Researcher: A binder for this site on a protein adenylyltransferase has to cover greasy leucine, methionine and valine side chains on helices that also carry acidic groups, which prefer to stay in water.

The target is: MITLEDARRVIREHFDELRKLYGVKDIEIFGSYARNEQRTDSDLDLLVEFEQPVGLLTISMLQVHLSELLGVEVDVVPKNSLRKELWDEVSREAVKV

The starting nanobody is: QVQLVESGGGLVQAGGSLRLSCAASGYTSSIFMMGWFRQAPGKEREGVAAMFLSSGRTLYADSVKGRFTISRDKGKNTVYLQMDSLKPEDTATYYCAAFLILGRGSGKKQWGQGTQVTVSS

Structure prediction before any mutation:
């Protein structure tokens, strides 16, 4: 089971590849990992800003890439797709990578 | 350097099938994913199918799911796109892509020159 800091470290180490391959501009971690409440089967929830809008296949490719890199299931939420009623909750707990 | 060579495009009637091939050569150990993208005139390039080479995991655009199949030769960096039940809206230039991880966490997208697929009604 990885920790919040393990995830942050690994993502930072690979950030240039994520930017060049998927157009990633910014990544924040939210959900159980951000609260240090993750279990062994918890998804790593990422809020991702892209340099330009991307298609659904690109989001899926990023999810698989990160899941294989980190050894846990990753859920990517594009920042511009976050529902307005969740903004305050996610913003309070989100941790910059 | 990685070089990508595509083949298999052509003209086919609606309902027909084509099989595209893409062979990668050069520093192929750096490739972690290969896939197919397409671009119709006046439209943006869109992803069609992808395969992660280590895990074998595949992904498809919703518009081709159930009709197209990505596969690979075992032990080689050659991927195929089997395209069945073709529709006129599948008409496009199809590009093979390889996503490479370079040293120090850097990455690169490598593209083929494209192969034309034309589906007539």
């Amino acid at each position: 089971m990885i920790t919040l800091e393990d995830a942050r470290r690994v993502i930072r180490e690979h950030f240039d590849e994520l930017r060049k391959l998927y157009g990633v501009k910014d990544i924040e971690i939210f959900g159980s990992y951000a609260r240090n409440e993750q279990r062994t089967d918890s998804d790593l929830d990422l809020l991702v800003e892209f340099e330009q809008p991307v298609g659904l296949l690109t989001i899926s490719m990023l999810q698989v890439h990160l899941s294989e890199l980190l050894g846990v299931e990753v859920d990517v939420v594009p920042k511009n797709s976050l529902r307005k009623e969740l903004w305050d909750e996610v913003s309070r707990e989100a941790v910059k990578v | 350097q990685v070089q990508l060579v595509e083949s298999g495009g052509g003209l086919v009637q609606a309902g027909g099938s084509l099989r595209l091939s893409c062979a990668a050569s050069g520093y192929t150990s750096s490739i972690f994913m290969m896939g197919w993208f397409r671009q119709a005139p006046g439209k943006e390039r869109e992803g069609v199918a992808a395969m992660f080479l280590s895990s074998g995991r595949t992904l498809y655009a919703d518009s081709v799911k159930g009709r197209f199949t990505i596969s690979r030769d075992k032990g080689k960096n050659t991927v195929y796109l089997q395209m069945d039940s073709l529709k006129p809206e599948d008409t496009a230039t199809y590009y093979c892509a390889a996503f490479l991880i370079l040293g120090r966490g850097s990455g690169k997208k490598q593209w083929g020159q494209g192969t034309q697929v034309t589906v007539s009604s």

Modeller: All the structures and binding outcomes here are computed, and none is measured. Numbering is sequential along each chain rather than by an antibody scheme, and every swap is in the binder.

Researcher: If we make p.Arg57Asn/p.Leu59Thr, do we lose predicted affinity?

Modeller: Yes, it falls sharply. In the starting CDR2, Arg57 rests on target Val64, and Leu59 covers target Ser60, Met61 and Val64. Smaller polar residues probably cover that greasy patch poorly, but the candidate has no reliable pose. The start remains the current lead.

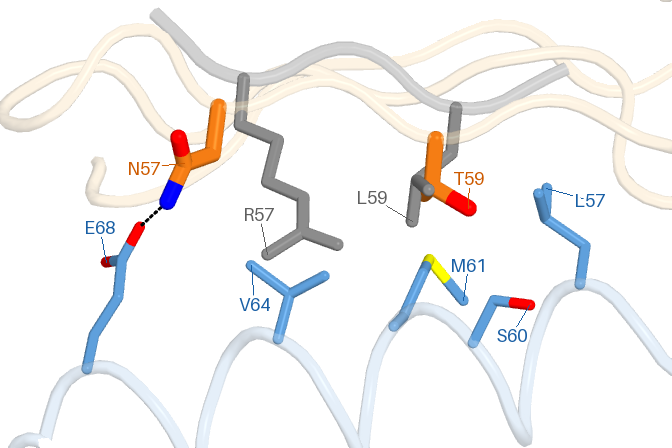
Swaps p.Arg57Asn/p.Leu59Thr near target Ser60, Met61 and Val64, with old side chains gray, new ones orange and target residues blue. In every panel, a dashed line is a polar contact in that particular model; the text goes by what most predictions agree on, which may be fewer bonds.

Researcher: Explain what p.Phe99Tyr/p.Ile101Leu does to binding.

Modeller: It enhances predicted binding and becomes the current lead. In CDR3, Tyr99 keeps phenylalanine's contacts with target Leu21 and Tyr22 and adds Met61, while Leu101, like isoleucine, meets target Glu17. Binder Phe37 also reaches target Met61, though binder Lys109 leaves target Leu21. Fuller burial of the methionine may explain the gain, which belongs to the pair.

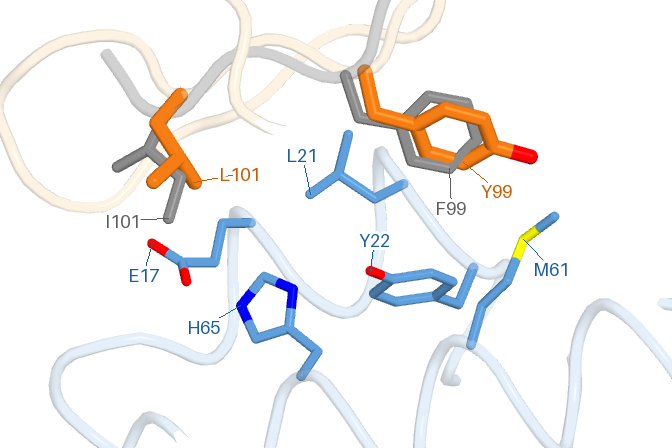
Swaps p.Phe99Tyr/p.Ile101Leu near target Glu17, Leu21, Tyr22 and Met61.

Researcher: True or false: against the current lead, p.Phe52Val/p.Gly105Glu changes binding very little.

Modeller: False; predicted binding deteriorates greatly, with no dependable pose. In the lead, CDR2's Phe52 lies across target Met61, Val64 and His65, and CDR3's Gly105 hydrogen-bonds to target Glu17, backbone to backbone. Valine offers less surface, and glutamate may be repelled by that acidic stretch.

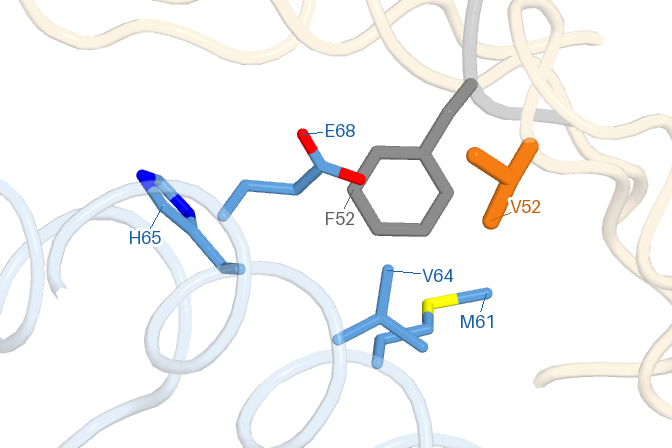
Swap p.Phe52Val near target Met61, Val64 and His65.

Researcher: If we make p.Ser55Arg/p.Gly105Arg, does predicted affinity drop?

Modeller: Yes, it drops. Arg105 keeps the backbone bond, packs against target Glu13 and His14, and forms a salt bridge with that glutamate. In CDR2, however, Arg55 loses serine's hydrogen bond to target Glu68 and finds no lasting partner. The new salt bridge apparently cannot offset the pair's costs.

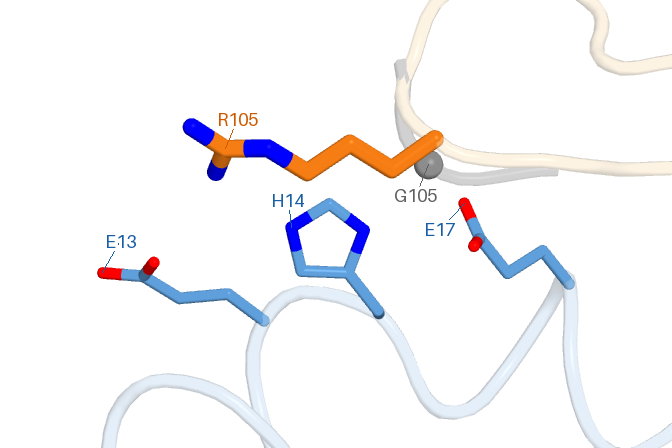
Swap p.Gly105Arg near target Glu13, His14 and Glu17.

Researcher: What does p.Tyr99Phe/p.Leu101Tyr do to binding?

Modeller: It impairs predicted binding. Phe99 retains target Leu21 and Tyr22 but gives up Met61, while Tyr101 keeps target Glu17 and adds His65. That fits a useful role for Tyr99's longer reach, although the bulkier Tyr101 could also be responsible.

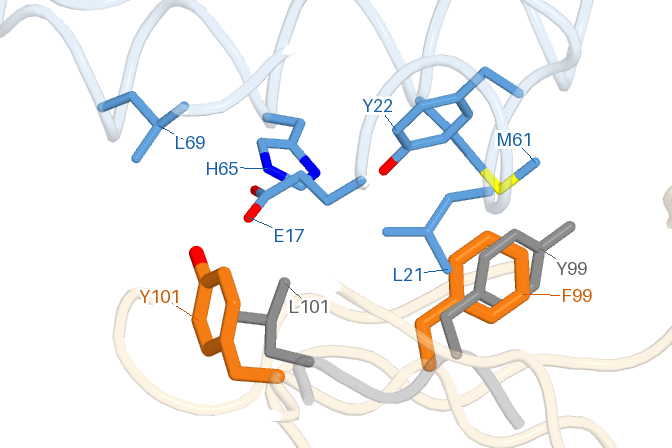
Swaps p.Tyr99Phe/p.Leu101Tyr near target Glu17, Leu21, Met61 and His65.

Researcher: True or false: p.Phe52Val/p.Tyr99Trp makes little difference.

Modeller: False; modelled binding weakens. Trp99 keeps tyrosine's partners, but Val52 only grazes target Val64 and Glu68. Binder Phe32 also loses target Leu21, and binder Leu101 loses target Glu17. I suspect the missing Phe52 ring, though tryptophan's bulk may disturb its neighbours.

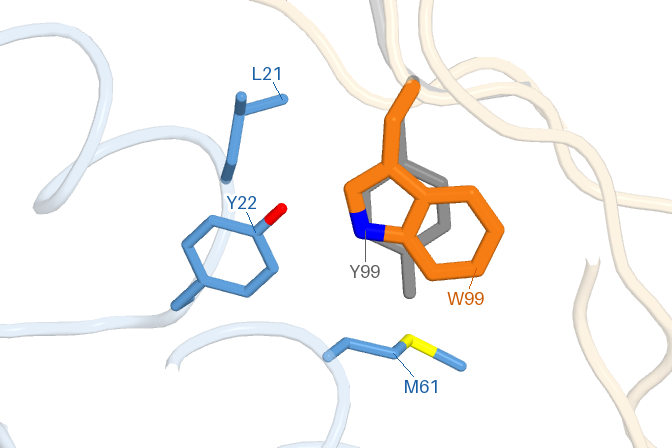
Swap p.Tyr99Trp near target Leu21, Tyr22 and Met61.

Researcher: Does p.Tyr99Asp/p.Gly105Phe cost us affinity?

Modeller: Yes, predicted affinity falls steeply, and the candidate cannot be placed with confidence. Asp99 replaces a ring against target Leu21, Tyr22 and Met61 with a short, charged group that is probably costly to bury. Phe105 adds bulk where glycine bonds through its backbone, and its share is unknown.

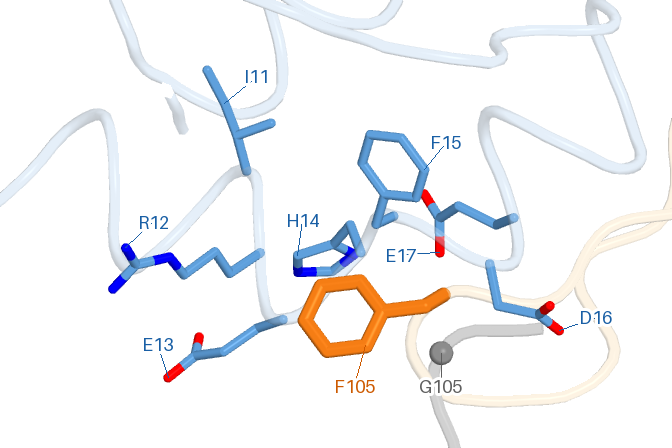
Swap p.Gly105Phe, laid onto the earlier design's pose, near target Glu13, His14 and Glu17.

Researcher: Explain how p.Phe32Tyr/p.Gly105Leu affects binding.

Modeller: It severely impairs predicted binding. In CDR1, Tyr32 keeps target His65 and trades Leu21 for a hydrogen bond to target Glu68. Leu105 leans on target Glu13 but lacks the backbone bond to Glu17, and binder Phe37 leaves target Met61. Losing that backbone bond is a plausible cause, though not an isolated one.

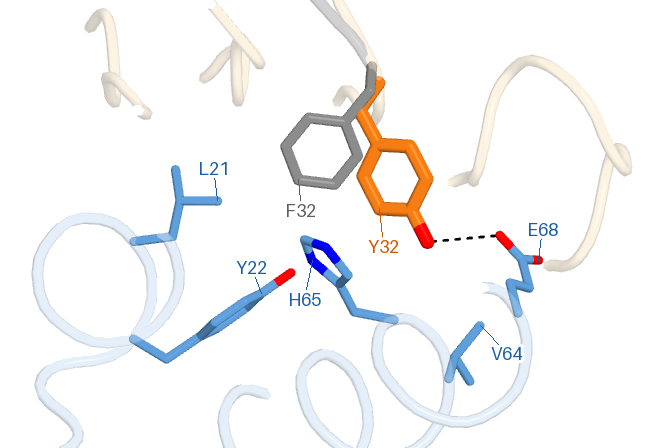
Swap p.Phe32Tyr near target Leu21, His65 and Glu68.

Researcher: True or false: p.Phe52Asn/p.Tyr99Phe leaves binding much as it is.

Modeller: False; computed binding is far worse, and no trustworthy pose emerges. Both original rings touch target Met61. Small, polar Asn52 seems ill suited to that surface, and Phe99 falls short of the methionine in earlier designs.

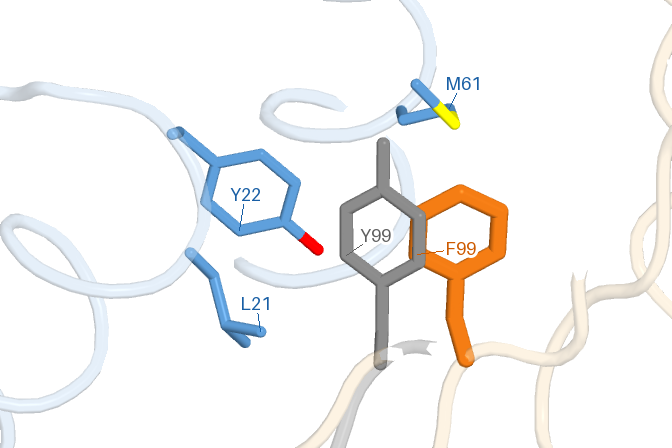
Swap p.Tyr99Phe near target Leu21, Tyr22 and Met61.

Researcher: If we make p.Gly105Asn/p.Ser106Lys, do we lose affinity?

Modeller: No, predicted affinity is roughly kept, and the current lead stays. Asn105 hydrogen-bonds to the backbone of target Glu13, Phe15, Asp16 and Glu17. Lys106 gives up serine's bonds to target Asp16 and Lys20 and merely brushes Glu17. Gains and losses may cancel.

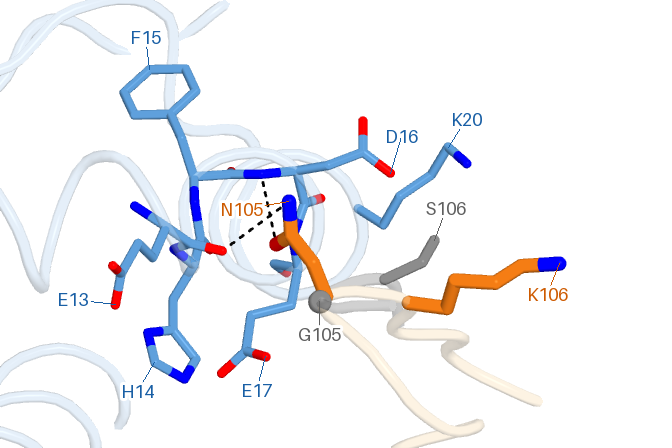
Swaps p.Gly105Asn/p.Ser106Lys near target Glu13, Asp16, Glu17 and Lys20.

Researcher: What does p.Gly105Lys/p.Gly107Trp do to binding?

Modeller: It greatly weakens predicted binding, leaving the pose uncertain. In the lead, CDR3's Gly107 skims target Glu17, Lys20 and Leu21. Tryptophan may not fit there, and replacing both glycines could restrict the loop shape that allows Gly105's backbone bond.

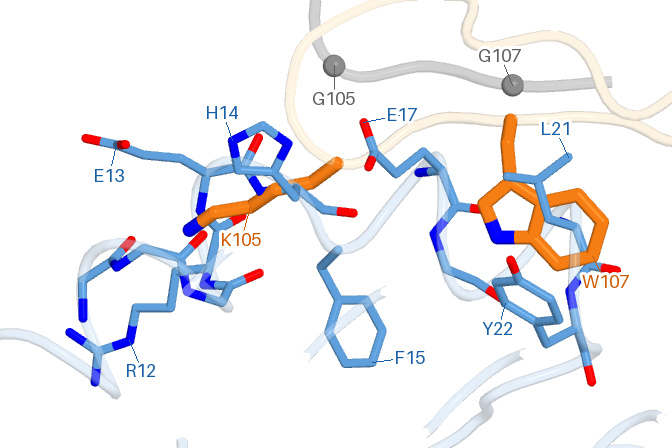
Swaps p.Gly105Lys/p.Gly107Trp, laid onto the earlier design's pose, near target Glu13, Glu17 and Leu21.

Researcher: True or false: p.Phe32Tyr/p.Lys108Glu changes binding very little.

Modeller: False; predicted binding improves, making this the current lead. Tyr32 again keeps target His65 and exchanges Leu21 for a bond to Glu68, whose carboxylate suits a hydroxyl. CDR3's Glu108, like lysine, hardly touches target Leu21. Binder Lys109 regains that leucine, while binder Phe37, Leu101 and Ser106 lose target Met61, Glu17 and Lys20, respectively. The new bond or the charge reversal could be helping. Either way, Leu105 looks the likelier liability in the earlier Tyr32 candidate.

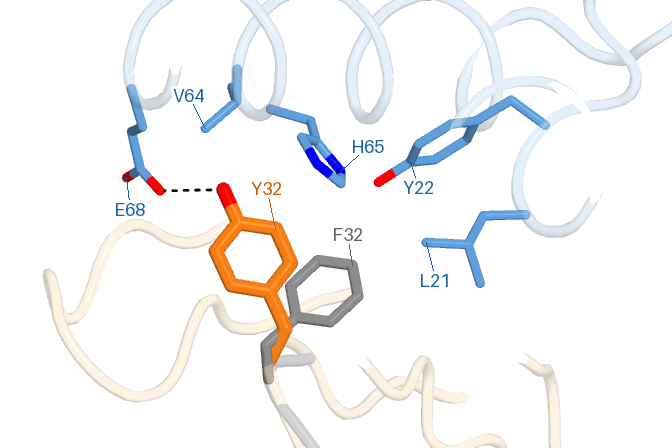
Swap p.Phe32Tyr near target Leu21, His65 and Glu68.

Researcher: Do we lose affinity with p.Leu59Phe/p.Gly107Val?

Modeller: Yes, the predicted loss is large, with no convincing pose. Both swaps add bulk, one where Leu59 fits against target Ser60, Met61 and Val64, the other where Gly107 skims the surface. Crowding is possible at either place.

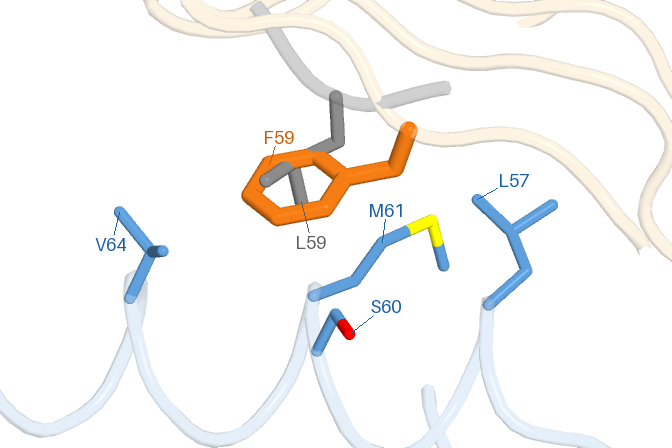
Swap p.Leu59Phe near target Ser60, Met61 and Val64.

Researcher: Explain what p.Met33Ala/p.Arg104Gly does to binding.

Modeller: It enhances predicted binding and is carried forward as the current lead. CDR1's Met33 presses against target Met61, whereas Ala33 scarcely reaches it. Neither arginine nor glycine at CDR3 position 104 holds a target contact, and binder Lys109 leaves target Leu21. These contacts don't explain the gain; eased crowding or a freer loop is only a guess.

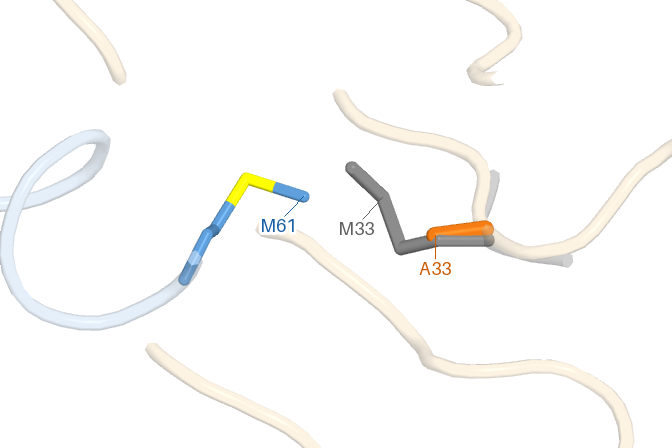
Swap p.Met33Ala near target Met61.

Researcher: True or false: p.Leu59Phe/p.Leu101Asp has little effect on binding.

Modeller: False; modelled binding deteriorates sharply. Leu101 touches target Glu17 in this lead, so Asp101 brings negative charges together. Phe59 keeps leucine's partners and adds target Leu57. Despite some new contacts elsewhere, binder Tyr32 and Ser55 lose their bonds to target Glu68, and binder Ser106 loses target Asp16. Repulsion is a likely contributor, but both Phe59 candidates fare badly.

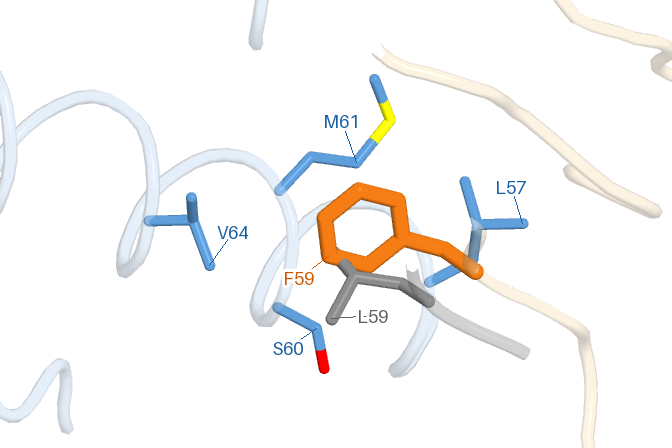
Swap p.Leu59Phe near target Leu57, Ser60, Met61 and Val64.

Researcher: If we make p.Tyr32Ser/p.Gly105Tyr, do we lose affinity?

Modeller: No, predicted affinity is about the same, so the current lead stands. Ser32 loses hold of target His65 and Glu68. Tyr105 preserves the backbone bond, lies against target Glu13 and His14, and hydrogen-bonds to that glutamate. Binder Phe52 and Ser106 pick up target His65 and Lys20, respectively. Together these gains may offset the lost ring.

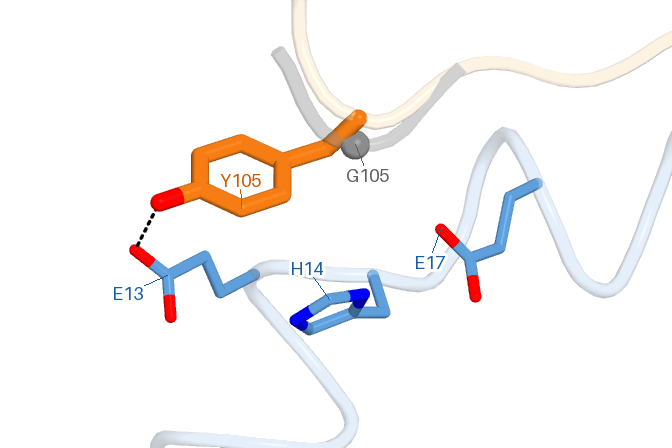
Swap p.Gly105Tyr near target Glu13, His14 and Glu17.

Researcher: Which design comes out best overall?

Modeller: The one carrying p.Phe32Tyr/p.Met33Ala/p.Phe99Tyr/p.Ile101Leu/p.Arg104Gly/p.Lys108Glu. It is predicted to bind far better than the start, with a confidently modelled interface.

Its sequence is: QVQLVESGGGLVQAGGSLRLSCAASGYTSSIYAMGWFRQAPGKEREGVAAMFLSSGRTLYADSVKGRFTISRDKGKNTVYLQMDSLKPEDTATYYCAAYLLLGGGSGEKQWGQGTQVTVSS

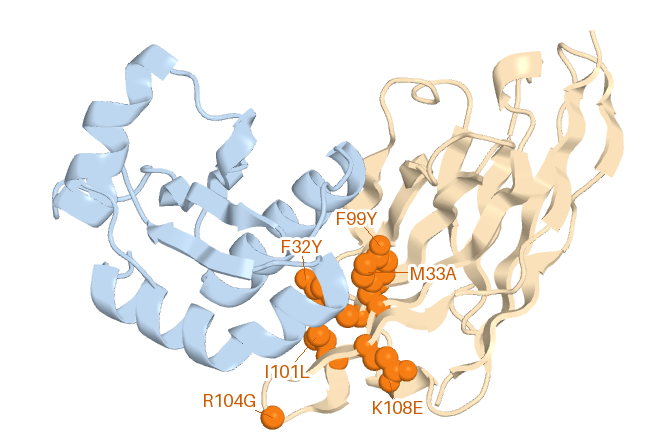
The whole final complex, with the target pale blue, the binder pale orange and side chains that differ from the start as orange spheres.

Researcher: So what does this target want from a binder?

Modeller: The predictions favor a hydrophobic centre, with binder Phe52 and Leu59 over target Met61 and Val64, flanked by binder Ala50 and Arg57. Binder Tyr99 links target Leu21, Tyr22 and Met61. Around that centre, they favor neutral hydrogen-bond donors: binder Tyr32 and Ser55 for target Glu68, and binder Ser106 for target Asp16. Target Glu17 takes packing from binder Leu101 and a backbone bond from binder Gly105, where asparagine or tyrosine also appears tolerable.

Because the swaps come in pairs, individual preferences remain inferences. With that caution, the predictions disfavor small residues at binder position 52, threonine or phenylalanine at 59, aspartate at 99 or 101, bulk at 107, and losing the hydrogen bond from 105 to the target's backbone.